The binder covers a patch of YyaC, a sporulation protein from Laceyella, where helices and neighboring loops present a mix of hydrophobic and charged side chains. The starting design is a 63-residue minibinder with three helices. All structures and binding effects here come from computation, not measurement, and may be mistaken.

Target sequence: MEKEKWQIPFDHPDAVSLLTQRLDELLAPHSHRPLLCLCIGTDRSSGDTLGPLVGTLLTEAPSPKIQICGTLAQPVHAFSLNQTVAEIKQLANAPLIIAIDASLGKQKEVGMVEVGEGALIPGKGVGKKLPPVGDIYIKGIVNATGAMPSHILQTTRFHVTYEMATKISRALLTVAAAHSTPPG

Starting binder: SRHDEILQRLPPKMKKLLKRIERVEEALEKQKGESRKDQRKLQRYIREFIRYREEYAKYRRRR

Structure prediction before any mutation:
């Protein structure tokens, strides 16, 4: 019996509205918690820029209504993640953590954005066993599992990563604004 | 395509840089990613594109 995943192609014509709806569903039980977006990655490859690019795009909004950790200017590396998570847990208002990272998947899943409840295991390309992080995850599936390093660079073009980040950030801004609005 | 829509909204300088990125990606594909110089060039162009994107966003906000 296969586990059901919620995935959408990055170029789906309604990607932003469907991502927004999925995130609204996952956030509904947590209406009293502030939100923090933990954007994991670096600028070492076009695929690994997904998290930091989302974080950077979120900071461009005038009032994002979500805390942001991880940008291209101040990246959160998988290797330093434990310290970052420990600092987040020391915050006076324990936020709901939405963890965002690039991921590997089956060849047919390349180009999908996956959104679900629960933690993700960061740093899949670094060969270390890292602890799970976050309460809600967003994965951009940028390469297939077992792809050669040179093929990985050519399988996911930068504009795909950029479009994923654009749509994820727009959905996050929409749900963050709704999440902060008191019930009528 | 949807990719073309995003590309059409970028300022000319960033569109030109994105085309340079695509040409290096195509070159790496022909070489099956074996050129370390092209890999480093790609990383530099992506960083430069992102820096322009951040500066452009700040410029528009200051208007």
């Amino acid at each position: 019996m296969e586990k059901e995943k919620w995935q959408i192609p990055f170029d789906h014509p309604d990607a932003v509205s469907l991502l927004t709806q999925r995130l609204d569903e996952l956030l509904a039980p947590h209406s009293h918690r502030p939100l923090l977006c933990l954007c994991i990655g670096t600028d070492r490859s076009s695929g690994d820029t997904l998290g930091p690019l989302v974080g950077t795009l979120l900071t461009e909004a005038p009032s994002p209504k979500i805390q942001i950790c991880g940008t291209l200017a101040q990246p959160v590396h998988a290797f330093s993640l434990n310290q970052t998570v420990a600092e987040i847990k020391q915050l006076a208002n324990a936020p709901l953590i939405i963890a965002i990272d690039a991921s590997l998947g089956k060849q047919k899943e390349v180009g999908m954005v996956e959104v679900g409840e629960g933690a993700l295991i960061p740093g899949k390309g670094v060969g270390k066993k890292l602890p799970p992080v976050g309460d809600i995850y967003i994965k951009g599936i940028v390469n297939a599992t077992g792809a050669m390093p040179s093929h990985i660079l050519q399988t996911t073009r930068f504009h795909v990563t950029y479009e994923m980040a654009t749509k994820i950030s727009r959905a996050l801004l929409t749900v963050a604004a709704a999440h902060s609005t008191p019930p009528g | 395509s949807r990719h073309d829509e995003i590309l059409q909204r970028l300022p000319p300088k960033m569109k030109k840089l994105l085309k340079r990125i695509e040409r290096v990606e195509e070159a790496l594909e022909k070489q099956k990613g074996e050129s370390r110089k092209d890999q480093r060039k790609l990383q530099r162009y992506i960083r430069e594109f992102i820096r322009y994107r951040e500066e452009y966003a700040k410029y528009r906000r200051r208007r």

Each round makes replacements in the binder and compares the result with the reference, the best design so far.

## Round 1: positions 32 and 39

Problem: What does K32G/Q39K do, in a loop and helix 3?

Solution: It is predicted to be harmless. Binder K32 only grazes target Q154, and neither G32 nor either residue at 39 holds a steady contact, so little seems at stake. The starting design remains the reference.

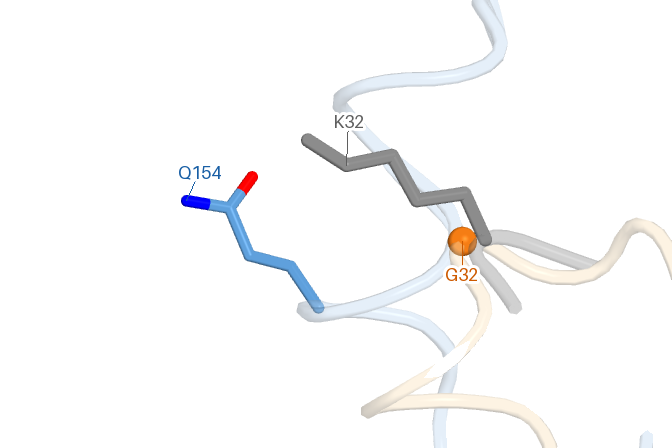
K32G near target Q154, with the old side chain gray, the new one orange and target residues blue. Each close-up shows one of several predicted models, with close polar atoms joined by dashes; a bond that most other predictions lack is treated as absent in the text.

## Round 2: position 53

Problem: How does R53L in helix 3 fare?

Solution: The modelled interaction is about as strong as before, and the reference stays. Binder R53 makes a salt bridge with target E60 and a hydrogen bond to target Y162; leucine makes neither and just brushes the target's own L53. The binder shifts and its E54 settles against target L72, which may compensate.

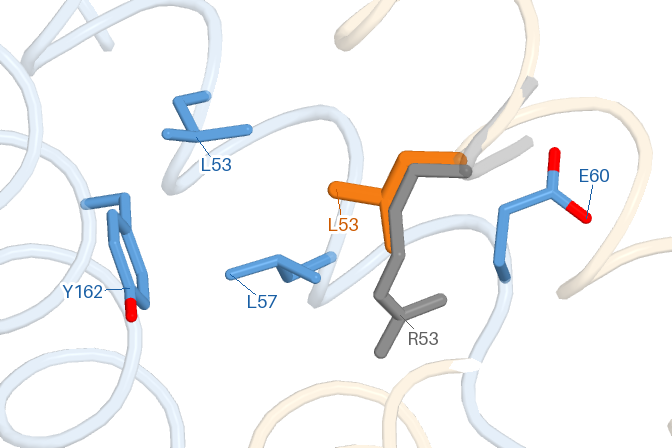
R53L with target L53, L57, E60 and Y162.

## Round 3: positions 29 and 39

Problem: What follows from E29D/Q39S, in helices 2 and 3?

Solution: Predicted binding hardly changes, so neither replacement is kept. The pose shifts, but the shorter aspartate preserves the salt bridge to target R157, and binder position 39 still has no lasting partner.

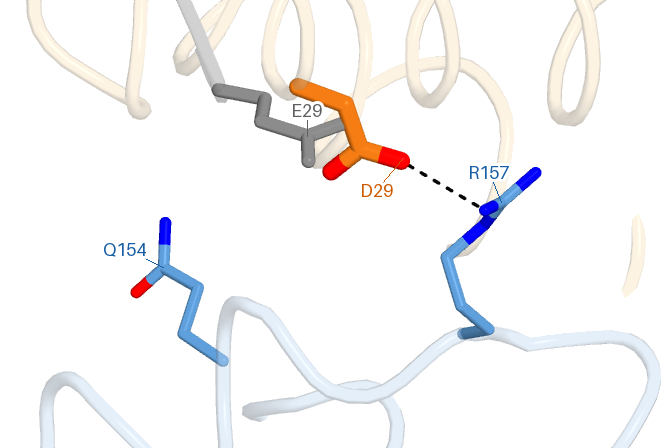
E29D with target Q154 and R157.

## Round 4: position 29

Problem: And E29A at the same helix 2 site?

Solution: This too is predicted to be harmless, leaving the reference in place. Alanine gives up the bridge to target R157 and lightly touches target H151 and T155. That bridge appears dispensable, though new contacts elsewhere, including two with target H159, may mask its loss.

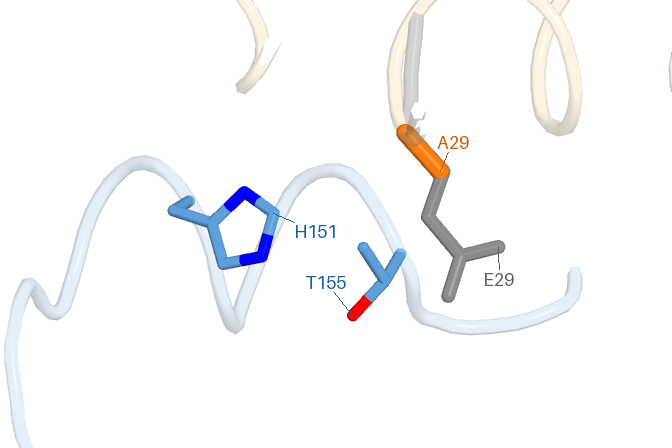
E29A near target H151 and T155, with the old binder overlaid on the new pose.

## Round 5: position 50

Problem: What is the effect of I50E in helix 3?

Solution: The modelled interaction gets weaker, and the replacement is dropped. Binder I50 rests against target L72, whereas the glutamate variant cannot be placed reliably. A charge is probably costly in these hydrophobic surroundings.

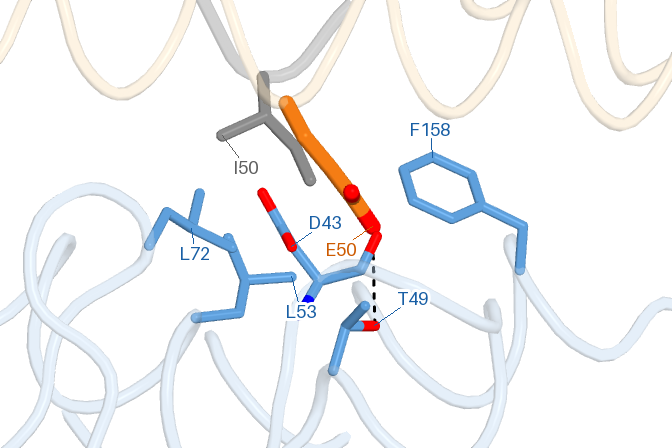
I50E with target D43, T49, L53, L72 and F158.

## Round 6: positions 18 and 33

Problem: How does L18M/G33Y, in helix 2 and the following loop, compare?

Solution: The pair is predicted to be helpful and becomes the reference. Binder L18 lies against target F158, while the longer, flexible methionine also reaches H159 and Y162. Binder G33 skims target Q154, and tyrosine skims H151 instead. Broader packing at 18 is a plausible cause, but the two replacements are not tested apart.

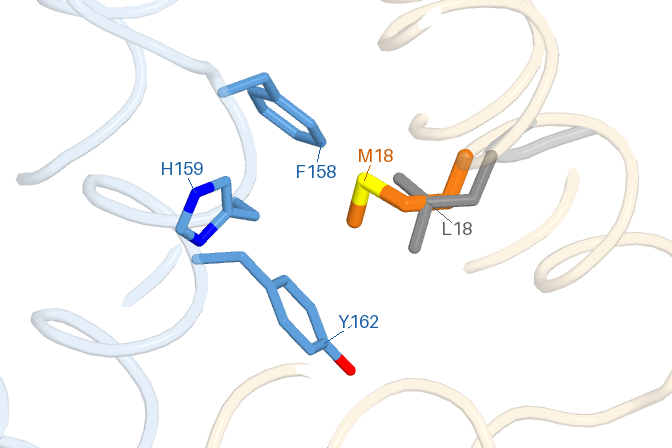
L18M with target F158, H159 and Y162.

## Round 7: position 46

Problem: What happens with I46R in helix 3?

Solution: It is predicted to be very harmful and is discarded. Binder I46 nestles against target S46 and F158; with arginine, no dependable pose emerges. A long, charged side chain likely fits poorly where a compact hydrophobic one meets the aromatic ring.

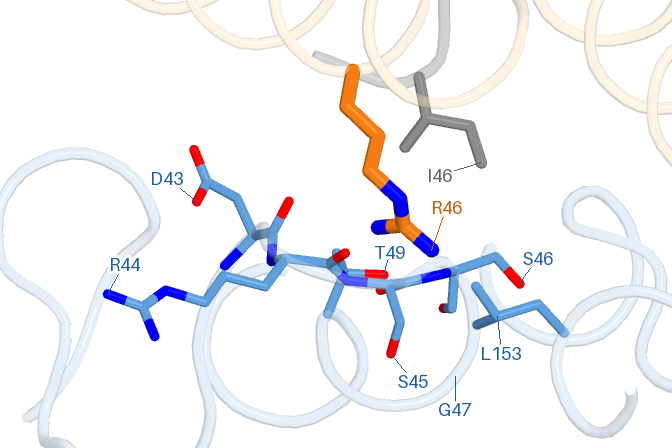
I46R overlaid on the reference pose, with nearby target residues including D43, R44, S46 and L153.

## Round 8: positions 50 and 57

Problem: Where does I50Y/A57S in helix 3 lead?

Solution: The modelled interaction gets much weaker, so the reference stands. Binder I50 and A57 contact target L72 and E60 respectively, but the variant's placement is uncertain. Tyrosine may be too bulky and rigid here, although serine could share the blame.

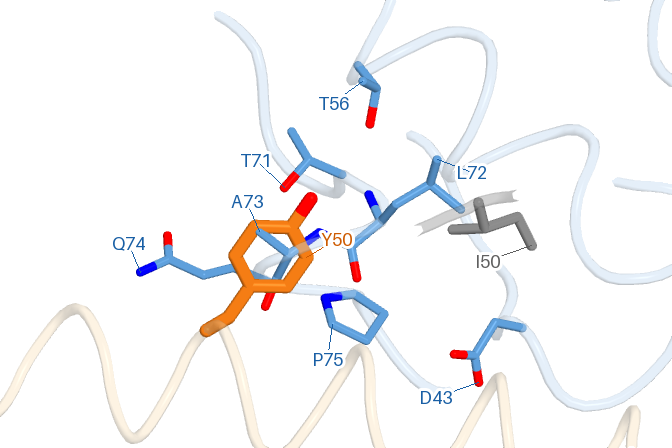
I50Y overlaid on the reference pose, with nearby target residues including D43, T56, L72 and A73.

## Round 9: positions 14 and 46

Problem: What about M14V/I46S, in helices 2 and 3?

Solution: Predicted binding falls sharply, and the pair is set aside. Binder M14 only grazes target Y162, while I46 sits against target S46 and F158. The variant has no trustworthy pose. Losing hydrophobic bulk at 46 would fit round 7, but valine may also contribute.

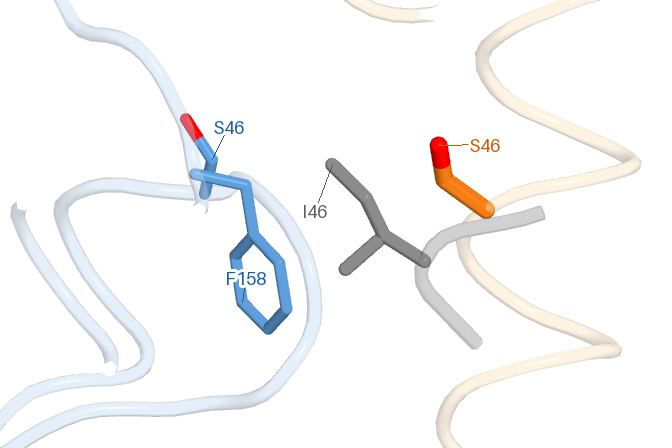
I46S overlaid on the reference pose, with target S46 and F158.

## Round 10: position 38

Problem: What does D38L do in helix 3?

Solution: It is predicted to be strongly harmful and is not kept. Binder D38 has no steady partner on the target, yet the leucine variant lacks a reliable pose. The contacts do not explain this; aspartate may stabilize the binder's own helix.

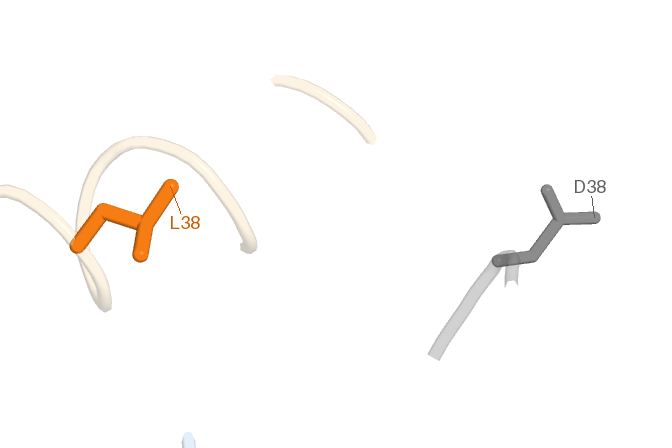
D38L overlaid on the reference pose, with no target residue close enough to draw.

## Round 11: position 6

Problem: How does I6L in helix 1 fare?

Solution: The modelled interaction holds steady, as does the reference. Isoleucine contacts target Y162 and E163, leucine only E163. Binder L10 and M18 also leave Y162, but binder R53 packs against it and Q39 hydrogen-bonds to target Q154, perhaps balancing the losses.

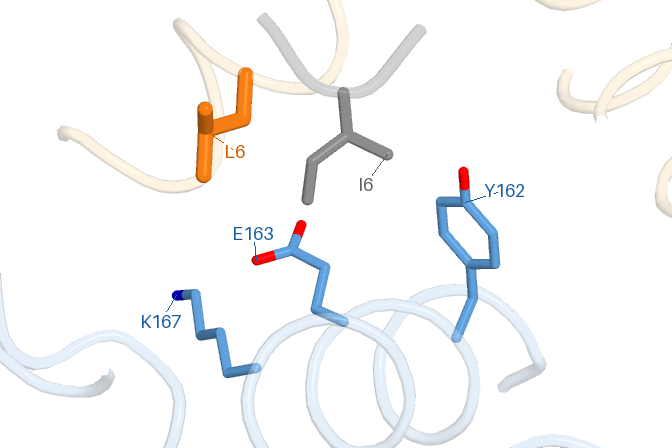
I6L with target Y162, E163 and K167.

## Round 12: position 50

Problem: What comes of I50M in helix 3?

Solution: The modelled interaction gets stronger, making this the reference. Isoleucine reaches only target L72; in a shifted pose, methionine contacts target L53, L57, L72 and Y162. A flexible, uncharged chain seems to fill this hydrophobic patch better, despite some packing lost elsewhere.

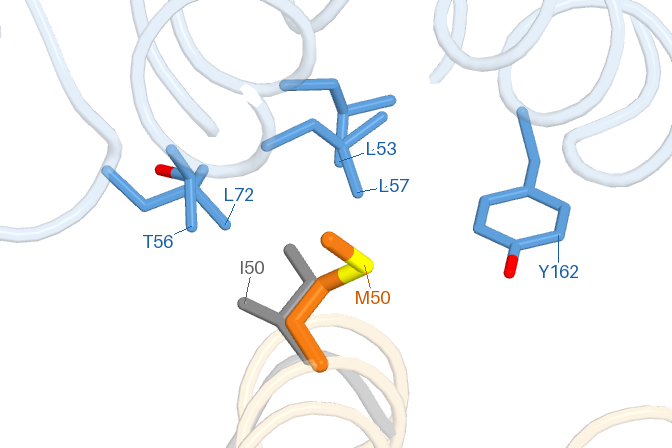
I50M with target L53, T56, L57, L72 and Y162, the old binder overlaid on the new pose.

## Round 13: positions 47 and 61

Problem: How does R47H/R61K in helix 3 compare?

Solution: The pair is predicted to be harmless but is not adopted. Binder R47 forms a salt bridge with target D43 and a hydrogen bond to the L72 backbone. Histidine keeps both partners in a shifted pose, hydrogen-bonding to D43 and leaning on L72. Lysine at 61 loses arginine's hydrogen bond to the target's E60 backbone but retains the positive charge.

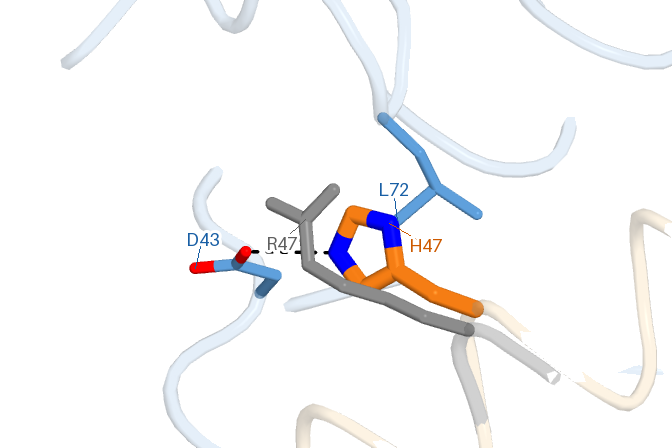
R47H with target D43 and L72.

## Round 14: positions 18 and 34

Problem: What is the effect of M18N/E34W, in helix 2 and the following loop?

Solution: A large loss of binding is predicted, and both are dropped. Binder M18 lies against target F158 and H159, and E34 brushes target S150; the variant cannot be positioned with confidence. Polar asparagine may suit the aromatic surface poorly, or tryptophan may crowd the target loop.

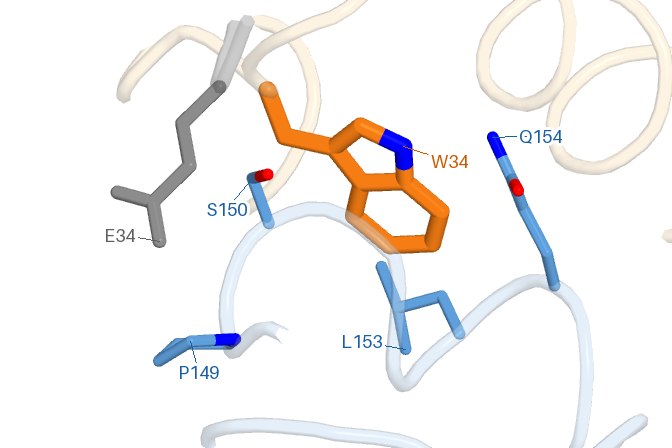
E34W overlaid on the reference pose, with target P149, S150, L153 and Q154.

## Round 15: positions 26 and 60

Problem: What follows from E26D/R60K, in helices 2 and 3?

Solution: This is predicted to be helpful and becomes the reference. Binder E26 hardly meets target R157, but aspartate forms a salt bridge with it. The pose shifts, bringing binder Y33 against target Q154 and T155. Neither residue at binder position 60 holds a contact, so the bridge is the likelier contributor, though it is not tested alone.

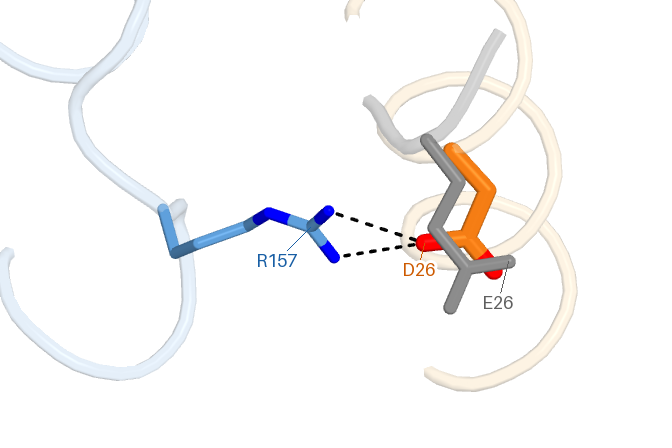
E26D with target R157.

## Round 16: position 61

Problem: What does R61M do near the end of helix 3?

Solution: The modelled interaction gets weaker, and the reference stays. Methionine loses the hydrogen bond to the target's E60 backbone. As the pose shifts, binder Y33 leaves target Q154 and T155, and binder E54 nears the like-charged target E60. Lysine loses the same bond without apparent cost in round 13, so positive charge may matter more.

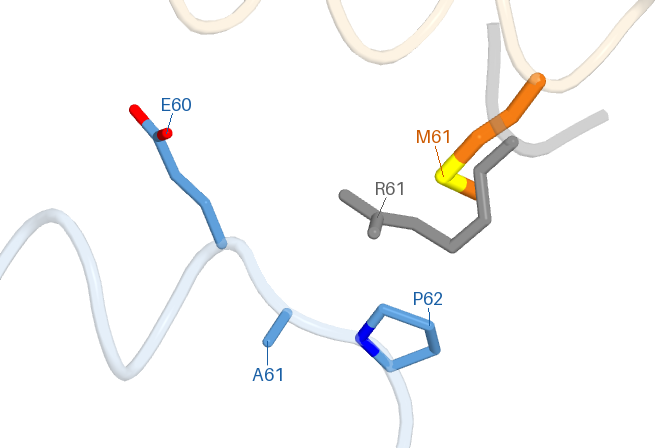
R61M with target E60, A61 and P62.

## Round 17: position 50

Problem: How does M50L in helix 3 fare?

Solution: The modelled interaction gets stronger, and leucine is carried forward. It keeps methionine's contacts with target L53 and L72, trading L57 and Y162 for T49. Binder M18 regains target Y162 and binder E54 meets target L72, while binder R47 loses its bridge to target D43. Leucine's shape may seat the helix better.

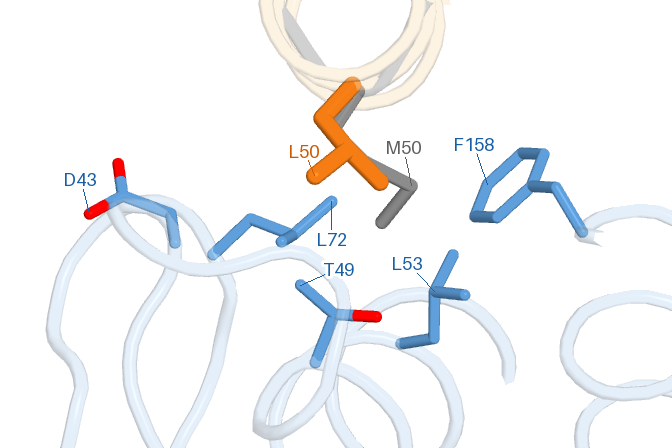
M50L with target D43, T49, L53, L72 and F158, the old binder overlaid on the new pose.

## What the target wants

The best design comes from round 17 and carries L18M/E26D/G33Y/I50L/R60K. It is predicted to bind far better than the start, with a confidently modelled interface.

Final binder: SRHDEILQRLPPKMKKLMKRIERVEDALEKQKYESRKDQRKLQRYIREFLRYREEYAKYKRRR

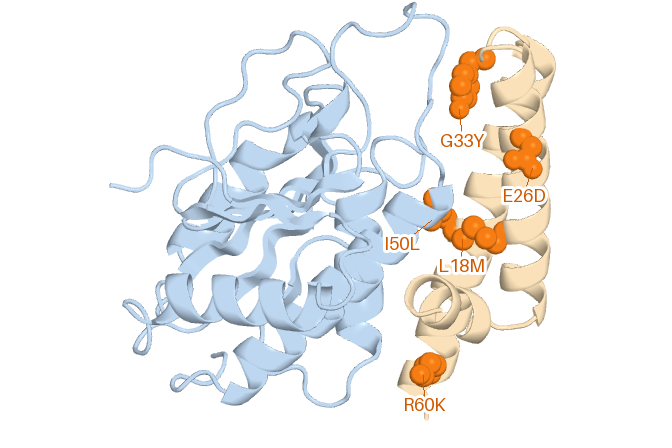
The final complex, with the target pale blue, the binder pale orange and side chains that differ from the start as orange spheres.

The predictions favor a hydrophobic center. Binder M18, I21, I46 and F49 gather around target F158, while binder I6, L10, M18 and F49 cover target Y162. At binder position 50, facing target L53 and L72, leucine does best, followed by methionine and then isoleucine.

At the edges, they favor acidic binder residues at 25, 26 and 29 around target R157, although the charge at 29 appears optional in the starting design. Binder Y33 lies along the target loop at I152 and T155, and a positive side chain seems preferable at binder position 61. Binder R53 pairs with target E60, though leucine is tolerated there.

The predictions argue against charge at binder positions 46 and 50, and against replacing D38 with leucine even though it makes no steady target contact. Small polar residues at 18 or 46 and tyrosine at 50 also look risky, with the caution that each is seen only alongside another replacement.